Editing a nanobody against a Thermomonas DUF3592 protein

The target is a DUF3592 domain-containing protein from Thermomonas, possibly just one domain of it: MLSWIRKWLYALAMLGGLIIAAWWAMQQTSSYTRLEALIQRHPVVADEVGQVSSIRLPFFGYGVDVTDGRMDPNFRVRVVGSKGEGVVRADFVDGAIADAILITPGGHAIPLVIPR

Our starting binder is this nanobody, numbered sequentially along its chain: QVQLVESGGGVVQPGRSLRLSCAASGSISGLNNMGWYRQAPGKQRELVASIYVDGSGTNYADSVKGRFTISRDNSKNTMYLQMNSLKPEDTAVYYCYAYKKYPGGYYDYDGHPYWGQGTQVTVSS

In silico complex, binder last:
């Protein structure tokens, strides 16, 4: 009984450690760095959210689409600024932002990337 | 599939008015909001205005507040941008967009934008 409980505790710790490691690793990617740069410099983000004070990735605020060995991340980040909190969803394809949407503090969905 | 058709662009003198139209067609159920972007040559794209499809709220860029009015006719599924007191800095290609939420999407960010082809507005003396 004690051995069974101890094994469960190790399994939970291992699972928690893997979740934190993956969450941390996703924030180290060039895609995530590019997303942070977009948020910090985009004039629409500045107008709607104000001066950005933090960008936070929730533990389950990302995913990865795998196509023919290519990994295409997606992110849903919380953006806290002087005018309130917004959400940015960004989808990457082949290392570039393919789509990005700002949900303003007022609830409007505003595209951040205009396709051409 | 949502199709957006802009109209009403043209060349006008400073101080005059234009009214842009954006007609939405196709699978328009689930539209959340619509709006206008503009892009002047050599400049970044700029949000001009947005409106909820149900008419519950509007948003304007500071540079156009008091001069531009966004509105929507629900019976025609058409959005309008009334542009008064036009200035040369308003010269740009104006793009209509519409944001449609995915069917069954729970979060506000569960959706996809649709774009028009753009209409040119030129303000010159």
């Amino acid at each position: 009984m004690l051995s069974w409980i101890r094994k469960w505790l190790y399994a939970l710790a291992m699972l928690g450690g893997l979740i934190i490691a993956a969450w941390w690793a996703m924030q180290q990617t060039s895609s995530y760095t590019r997303l942070e740069a977009l948020i910090q410099r985009h004039p629409v983000v500045a107008d709607e959210v104000g001066q950005v004070s933090s960008i936070r990735l929730p533990f389950f605020g990302y995913g990865v689409d795998v196509t023919d060995g290519r990994m295409d991340p997606n992110f849903r980040v919380r953006v806290v600024g002087s005018k309130g909190e917004g959400v940015v969803r960004a989808d990457f394809v082949d290392g570039a932002i393919a789509d990005a949407i700002l949900i303003t503090p007022g609830g409007h969905a505003i595209p951040l990337v205009i396709p051409r | 599939q949502v199709q957006l058709v802009e109209s009403g662009g043209g060349v006008v003198q400073p101080g005059r008015s234009l009214r842009l139209s954006c007609a939405a067609s196709g699978s328009i159920s689930g539209l959340n909001n619509m709006g206008w972007y503009r892009q002047a040559p050599g400049k970044q794209r700029e949000l001009v205005a947005s409106i909820y499809v149900d008419g519950s709220g509007t948003n304007y860029a500071d540079s156009v507040k008091g001069r531009f009015t966004i509105s929507r006719d629900n019976s025609k599924n058409t959005m309008y941008l009334q542009m008064n007191s036009l200035k040369p800095e308003d010269t740009a290609v104006y793009y209509c967009y519409a944001y449609k939420k995915y069917p069954g999407g729970y979060y506000d960010y569960d959706g996809h934008p649709y774009w028009g082809q753009g209409t040119q507005v030129t303000v010159s003396s």

Every structure and binding outcome here comes from computed models of the complex, and none has been measured.

Round 1. We begin with Y97W/P113N, both in the binder's CDR3. Y97 rests on target P111, and P113 on target I101 and P111. The predicted verdict on this pair is affinity-reducing. The variant cannot be placed reliably on the target, so we have no contacts to tell us which edit matters. The starting design remains the parent sequence, the best so far, on which we build.

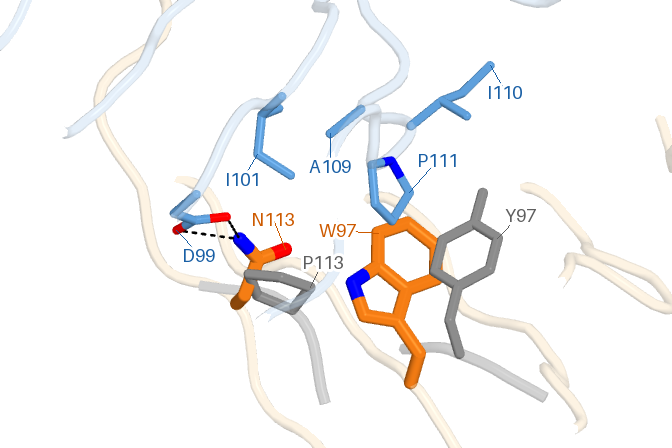
Y97W/P113N near target I101 and P111, with old side chains in gray, new ones in orange and target residues in blue. The close-ups each come from a single predicted structure, whose polar contacts are dashed; some don't hold up in repeat predictions, and the text doesn't count them.

Round 2. Now take N32K/Y52L. In CDR1, N32 only grazes target G107 and A109. In CDR2, Y52 lies against target G107 and H108 and hydrogen-bonds to the backbone from G106 to H108. The predicted interaction benefits greatly, and both edits enter the parent sequence. K32 has no steady partner, while L52 packs only against target H108, now joined by binder S50 and N59. Perhaps the smaller side chain lets CDR2 settle around that histidine, though we cannot separate the two edits.

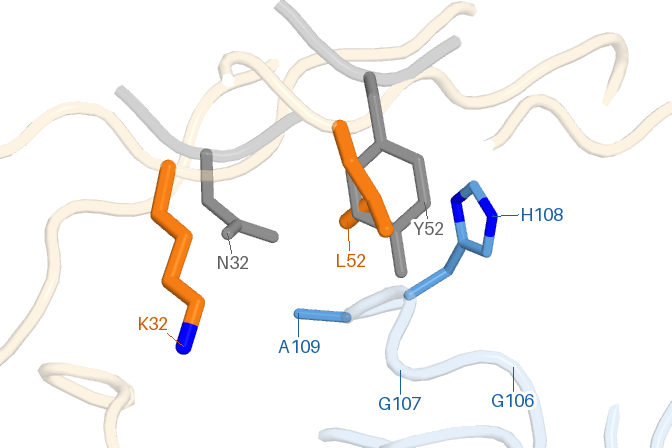
N32K/Y52L beside target G106, G107, H108 and A109.

Round 3. In I51P/G111A, both old residues make only glancing contact: I51 with target H108, and G111 with target R89 and D99. With these edits, the binder's modelled hold loosens sharply, and we keep the parent sequence. No trustworthy complex emerges. The cause may lie in the backbone, since proline removes an amide hydrogen and alanine restricts conformations open to glycine.

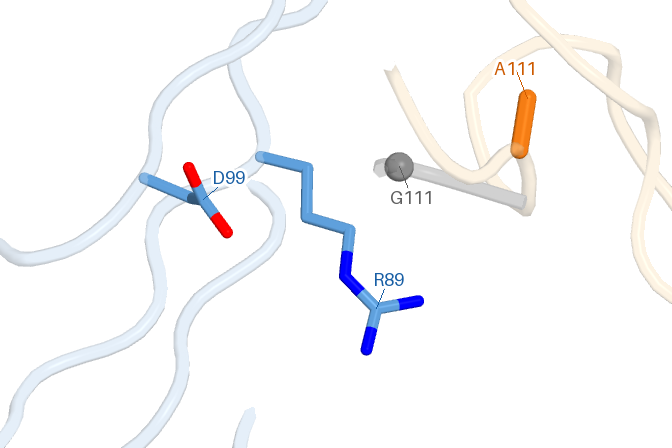
G111A with target R89 and D99.

Round 4. Consider L52V/Y106F. Binder L52 sits on target H108, and Y106 in CDR3 brushes target R78. The prediction is roughly affinity-neutral, so neither edit is kept. V52 still reaches target H108, and F106 has no stable contact. This suggests that either compact aliphatic side chain can serve at position 52.

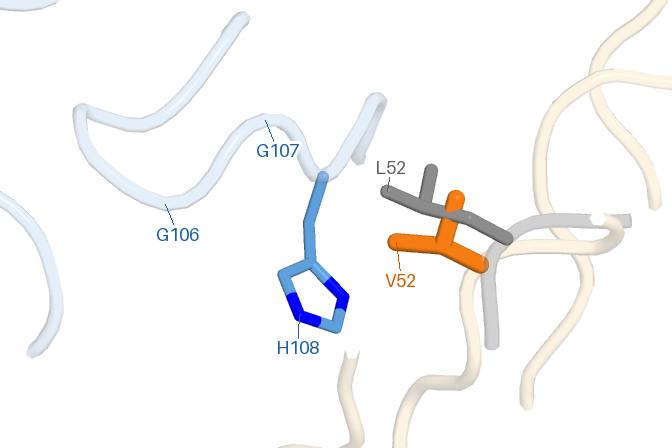
L52V beside target G106, G107 and H108.

Round 5. Here is a single edit in CDR1, N33K. The asparagine touches target H108 and A109 and hydrogen-bonds to the A109 backbone. The computed interaction suffers badly, and the edit is dropped. The model finds no convincing way to seat this variant. A long, charged lysine probably cannot fit where a short amide meets the target's main chain.

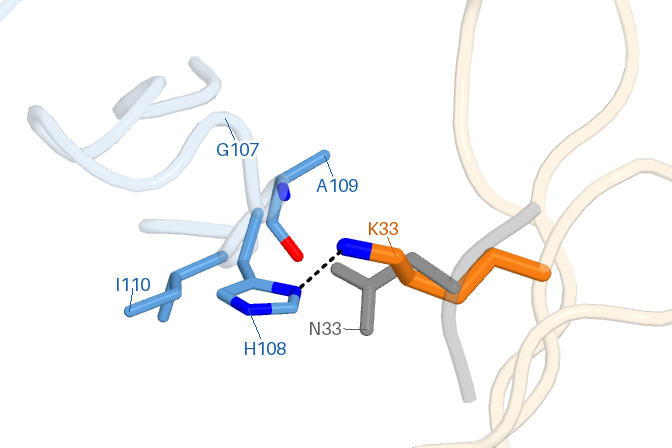
N33K with target G107, H108, A109 and I110.

Round 6. We turn to G57A/Y99F/Y109W. G57 in CDR2 skims target H108, and Y99 in CDR3 covers target I101, A109, I110 and P111. Binder Y109, also in CDR3, lies on target I101, I103 and A109, hydrogen-bonds to the G107 backbone, and bonds through its own backbone to target R89. The predicted hold becomes much looser, so the parent sequence stands. A57 meets target H108 and F99 preserves the old packing, but W109 keeps only target I103 and A109. The lost hydrogen bonds at binder position 109 are a plausible cause, although that edit is not isolated.

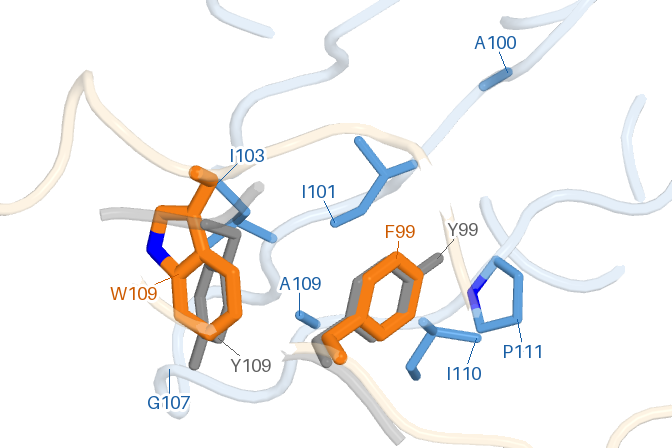
Y99F/Y109W among target I101, I103, G107, A109, I110 and P111.

Round 7. Next is G57K/Y97L/Y99V. The glycine lies at the edge of target H108, Y97 contacts target P111, and Y99 spans target I101 and A109 through P111. The computed verdict is strongly affinity-reducing, and we discard the set. There is no dependable structure to inspect. Shrinking both tyrosines could leave the hydrophobic patch poorly covered, but the lysine could also contribute.

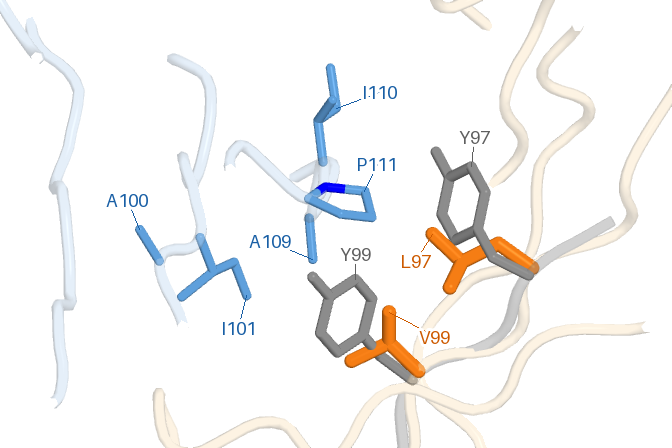
Y97L/Y99V laid onto the parent's pose, near target I101, A109, I110 and P111.

Round 8. I51F/Y99V pairs that valine with a different edit. I51 hardly reaches target H108, whereas Y99 lies across target I101, A109, I110 and P111. The interaction is predicted to suffer, and the parent sequence stays. F51 remains marginal, and V99 retains target A109 and P111 but loses I101 and I110. Valine looks too short to span this surface, though a bulkier residue 51 might also disturb the binder's core.

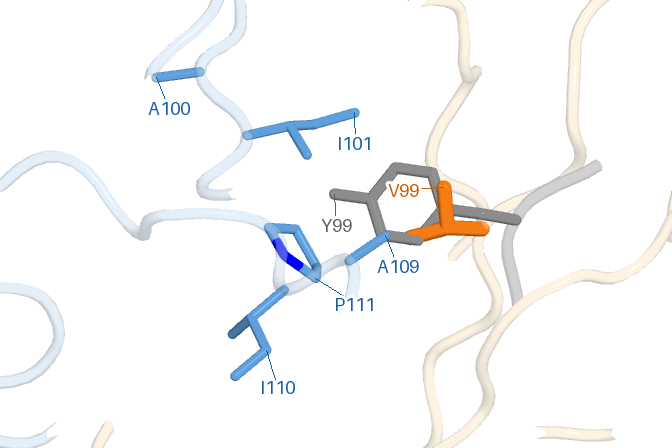
Y99V facing target I101, A109, I110 and P111.

Round 9. Now we try S50N/L52E/Y109Q. S50 and L52 both contact target H108, the serine with a hydrogen bond, while Y109 links target R89 and G107 with I101, I103 and A109. The modelled hold weakens greatly, and nothing is carried forward. The binder's placement is too uncertain to show contacts. One reasonable reading is that glutamate and glutamine are poor substitutes for side chains that supply nonpolar packing.

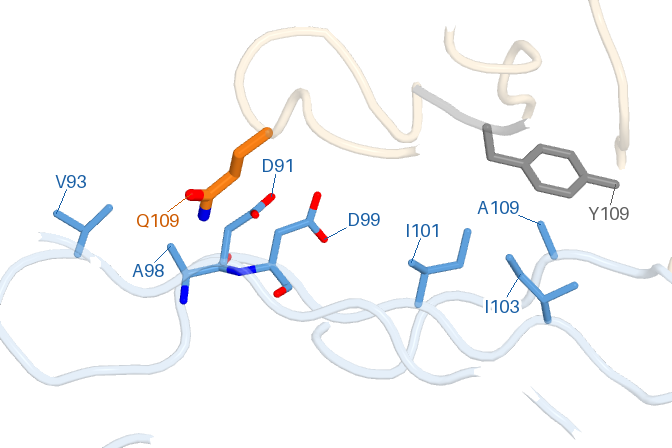
Y109Q overlaid on the parent's pose, with target residues including I101, I103 and A109.

Round 10. L52Y/Y107G/P113L restores the original tyrosine alongside two CDR3 edits. L52 rests on target H108, Y107 leans on target R76, and P113 now only grazes target D99 and P111. The prediction is strongly affinity-reducing, so we keep the parent sequence. The binder shifts: Y52 recovers its bonds to the target backbone, G107 has no steady partner, and L113 meets target I101 and P111. Binder S50 and N59 stop packing against target H108. That mirrors round 2 and fits the idea that tyrosine crowds this site, without proving it.

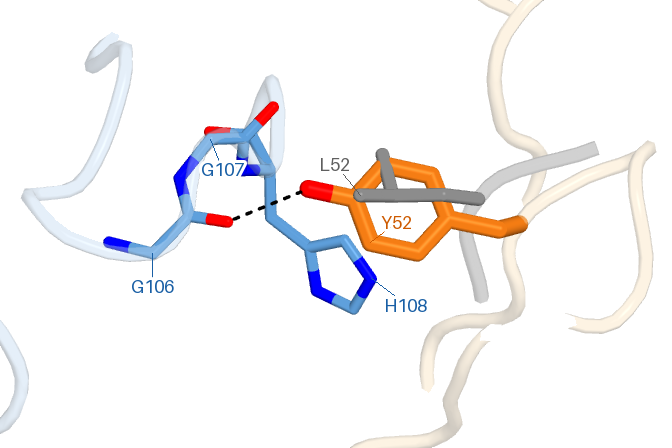
L52Y next to target G106, G107 and H108.

Round 11. Take S50T/Y97I. The serine touches and hydrogen-bonds to target H108, and the tyrosine sits against target P111. The predicted interaction suffers severely, and both edits are set aside. No reliable binding arrangement appears. Threonine's extra methyl may crowd the histidine, or isoleucine may fail to replace a flat ring against proline.

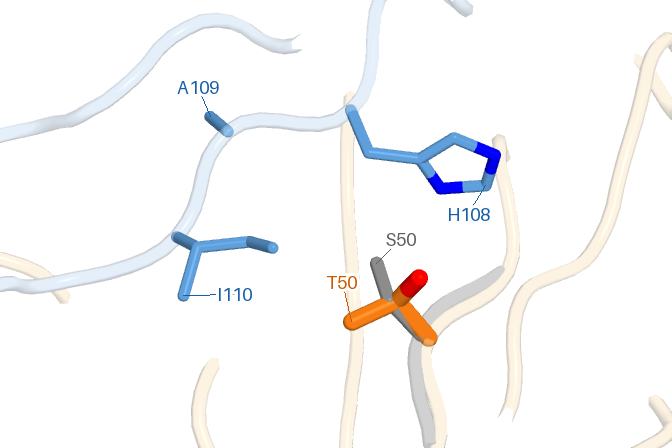
S50T placed on the parent's pose, beside target H108, A109 and I110.

Round 12. Y99L/Y109D changes two tyrosines that share target I101 and A109. Y99 also reaches target I110 and P111, and Y109 reaches target R89, I103 and G107. The binder's hold is expected to loosen, and the parent sequence is retained. L99 keeps its partners except target I110, but D109 has no lasting contact at all. A short carboxylate probably suits this largely hydrophobic surface poorly, although the leucine may share the cost.

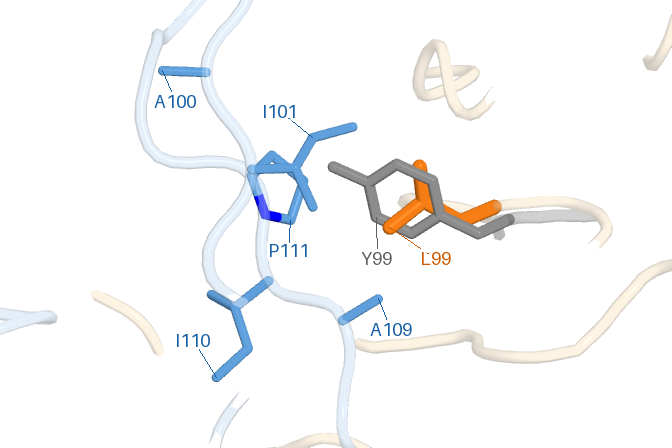
Y99L against target I101, A109, I110 and P111.

Round 13. Y102P replaces a CDR3 residue that has no steady contact with the target. The computed verdict is affinity-enhancing, and Y102P joins the parent sequence. The proline makes no steady contact either, but the pose shifts. Binder K32 now hydrogen-bonds to the target G107 backbone and touches target A109, and framework L47 meets target V44. Meanwhile, binder Y109 gives up target G107 and A109, and Y99 gives up target P111. Proline may act indirectly, by restricting the shape of the loop.

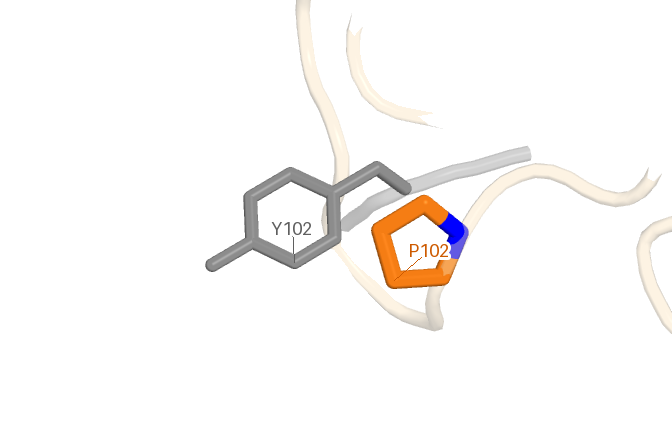
Y102P, with no target residue near enough to draw.

Round 14. I28T, in CDR1, also changes a residue without a stable partner on the target. The predicted interaction is essentially unaffected, and we stay with isoleucine. Threonine gains no contact, so this position probably has little to do with recognition.

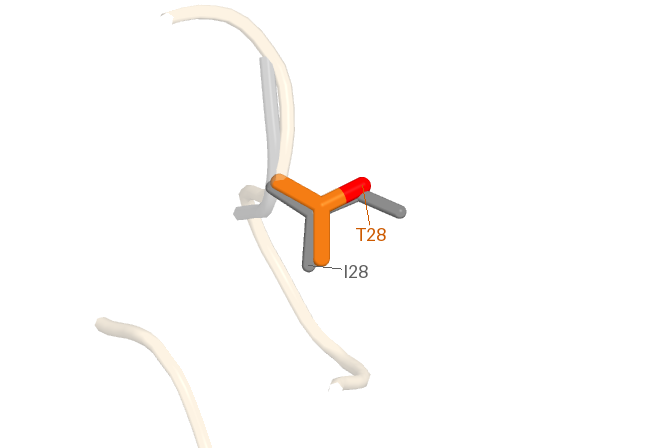
I28T, with the target out of drawing range.

Round 15. In G30N/Y106R/D108A, neither G30 in CDR1 nor Y106 in CDR3 touches the target consistently, while D108 lies against target I103. The modelled hold is about the same, and the parent sequence is unchanged. N30 and R106 find no steady partners, and A108 still meets target I103. That contact apparently does not need a carboxylate.

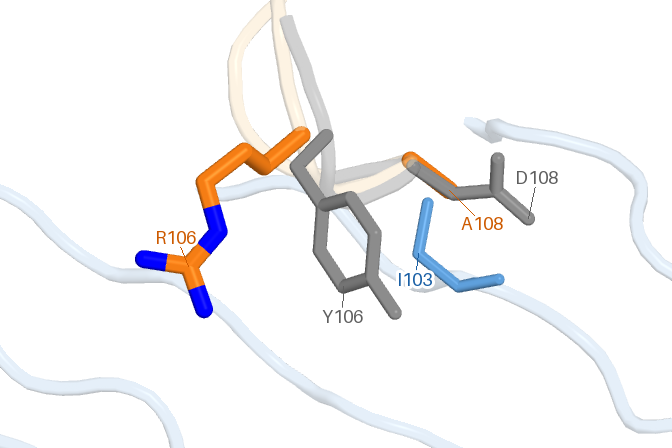
Y106R/D108A with target I103.

Round 16. Back in CDR2, we try L52W/G57D. The leucine rests on target H108, which the glycine only brushes. The prediction is affinity-reducing, and we drop the pair. Both new residues hydrogen-bond to target H108, and W52 also packs against target G107 and H108. However, binder S50 loses its packing on the histidine, K32 its packing on target A109, and Y97 a bond to that alanine's backbone. The added bulk or charge may disturb more than the new bonds repay.

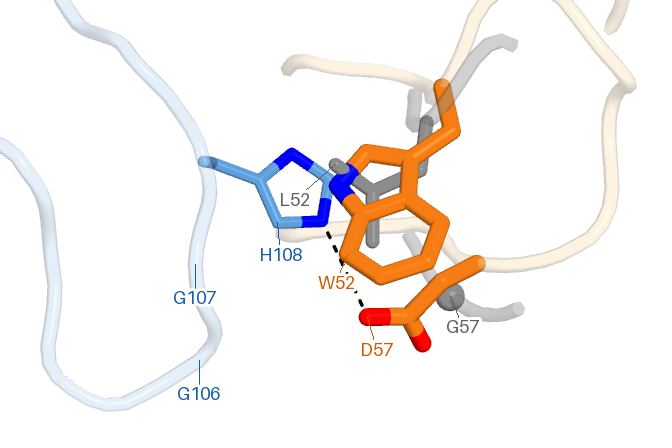
L52W/G57D around target G106, G107 and H108.

Round 17. Now consider G57S/N59S/P113A. G57 skims target H108, N59 touches that histidine and hydrogen-bonds to target E48, and P113 rests on target I101 and P111. The computed interaction benefits, and all three edits enter the parent sequence. S57 packs against and hydrogen-bonds to target H108, S59 preserves the E48 bond, and A113 keeps target P111. Framework Y37, R45 and W115 gain packing on target I114, while some packing on target P111 and V113 is lost. Serine may add a bond without crowding, but no single edit can take the credit.

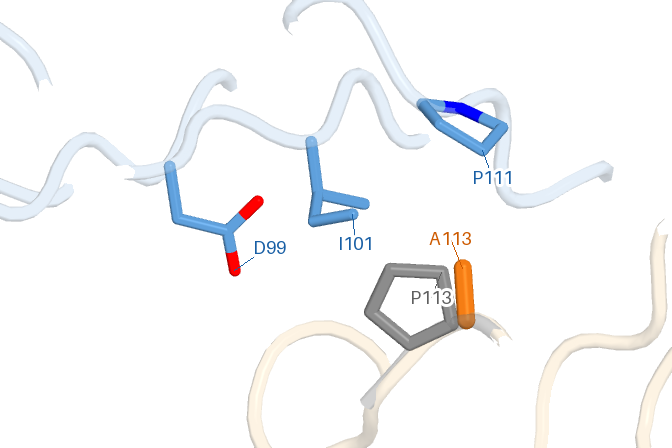
P113A near target D99, I101 and P111.

Round 18. L52M/S57H/D108E puts longer side chains at three contacts. L52 and S57 sit against target H108, the serine with a hydrogen bond, and D108 touches target I103. The predicted hold loosens, so the parent sequence stands. All those contacts survive, and M52 additionally reaches target G107. Crowding is possible, but the contacts do not explain this result.

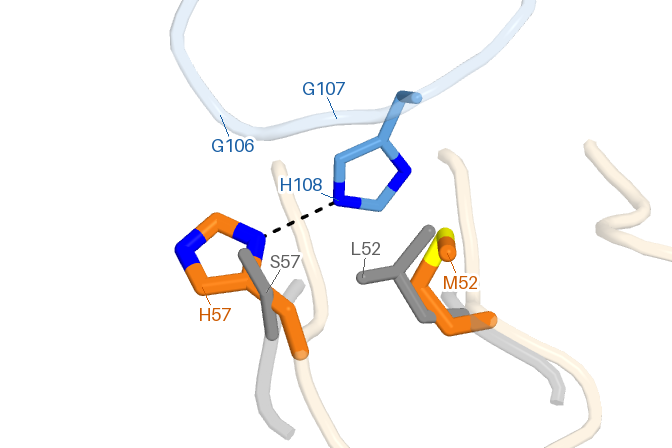
L52M/S57H beside target G106, G107 and H108.

The best design overall carries N32K/Y52L/G57S/N59S/Y102P/P113A. Its interface is modelled with confidence, and it is predicted to bind far better than the start: QVQLVESGGGVVQPGRSLRLSCAASGSISGLKNMGWYRQAPGKQRELVASILVDGSSTSYADSVKGRFTISRDNSKNTMYLQMNSLKPEDTAVYYCYAYKKPPGGYYDYDGHAYWGQGTQVTVSS

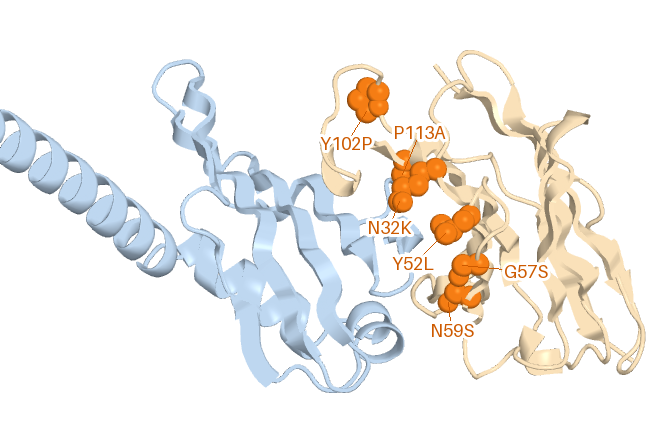
The whole final complex, with the target pale blue, the binder pale orange and side chains that differ from the start as orange spheres.

So what does this target want? Around target H108, the predictions favor compact binder side chains: serines at 50 and 57, and leucine or valine at 52, with serine at 59 reaching target E48. Variants with aromatic, longer or acidic residues at 52 fare worse, even when they add hydrogen bonds, though those edits always come with others.

Along the target's backbone from G107 to P111, the favored design makes hydrogen bonds through binder K32, N33 and Y37. Lysine at 33 is the clearest single edit to avoid. Over target I101, I103, A109 and P111, the predictions favor keeping binder tyrosines 97, 99 and 109, since every tested combination that replaces one does worse. The backbone of binder Y109 and G111 bonds to target R89, and framework Y37, R45, L47 and W115 complete the interface over target V44, I110, P111, I114 and P115.

Finally, the predictions tolerate the changes tried at binder positions 28, 30, 106 and 108, and they favor proline at 102, where a residue with no steady target contact appears to influence how the rest of the binder sits.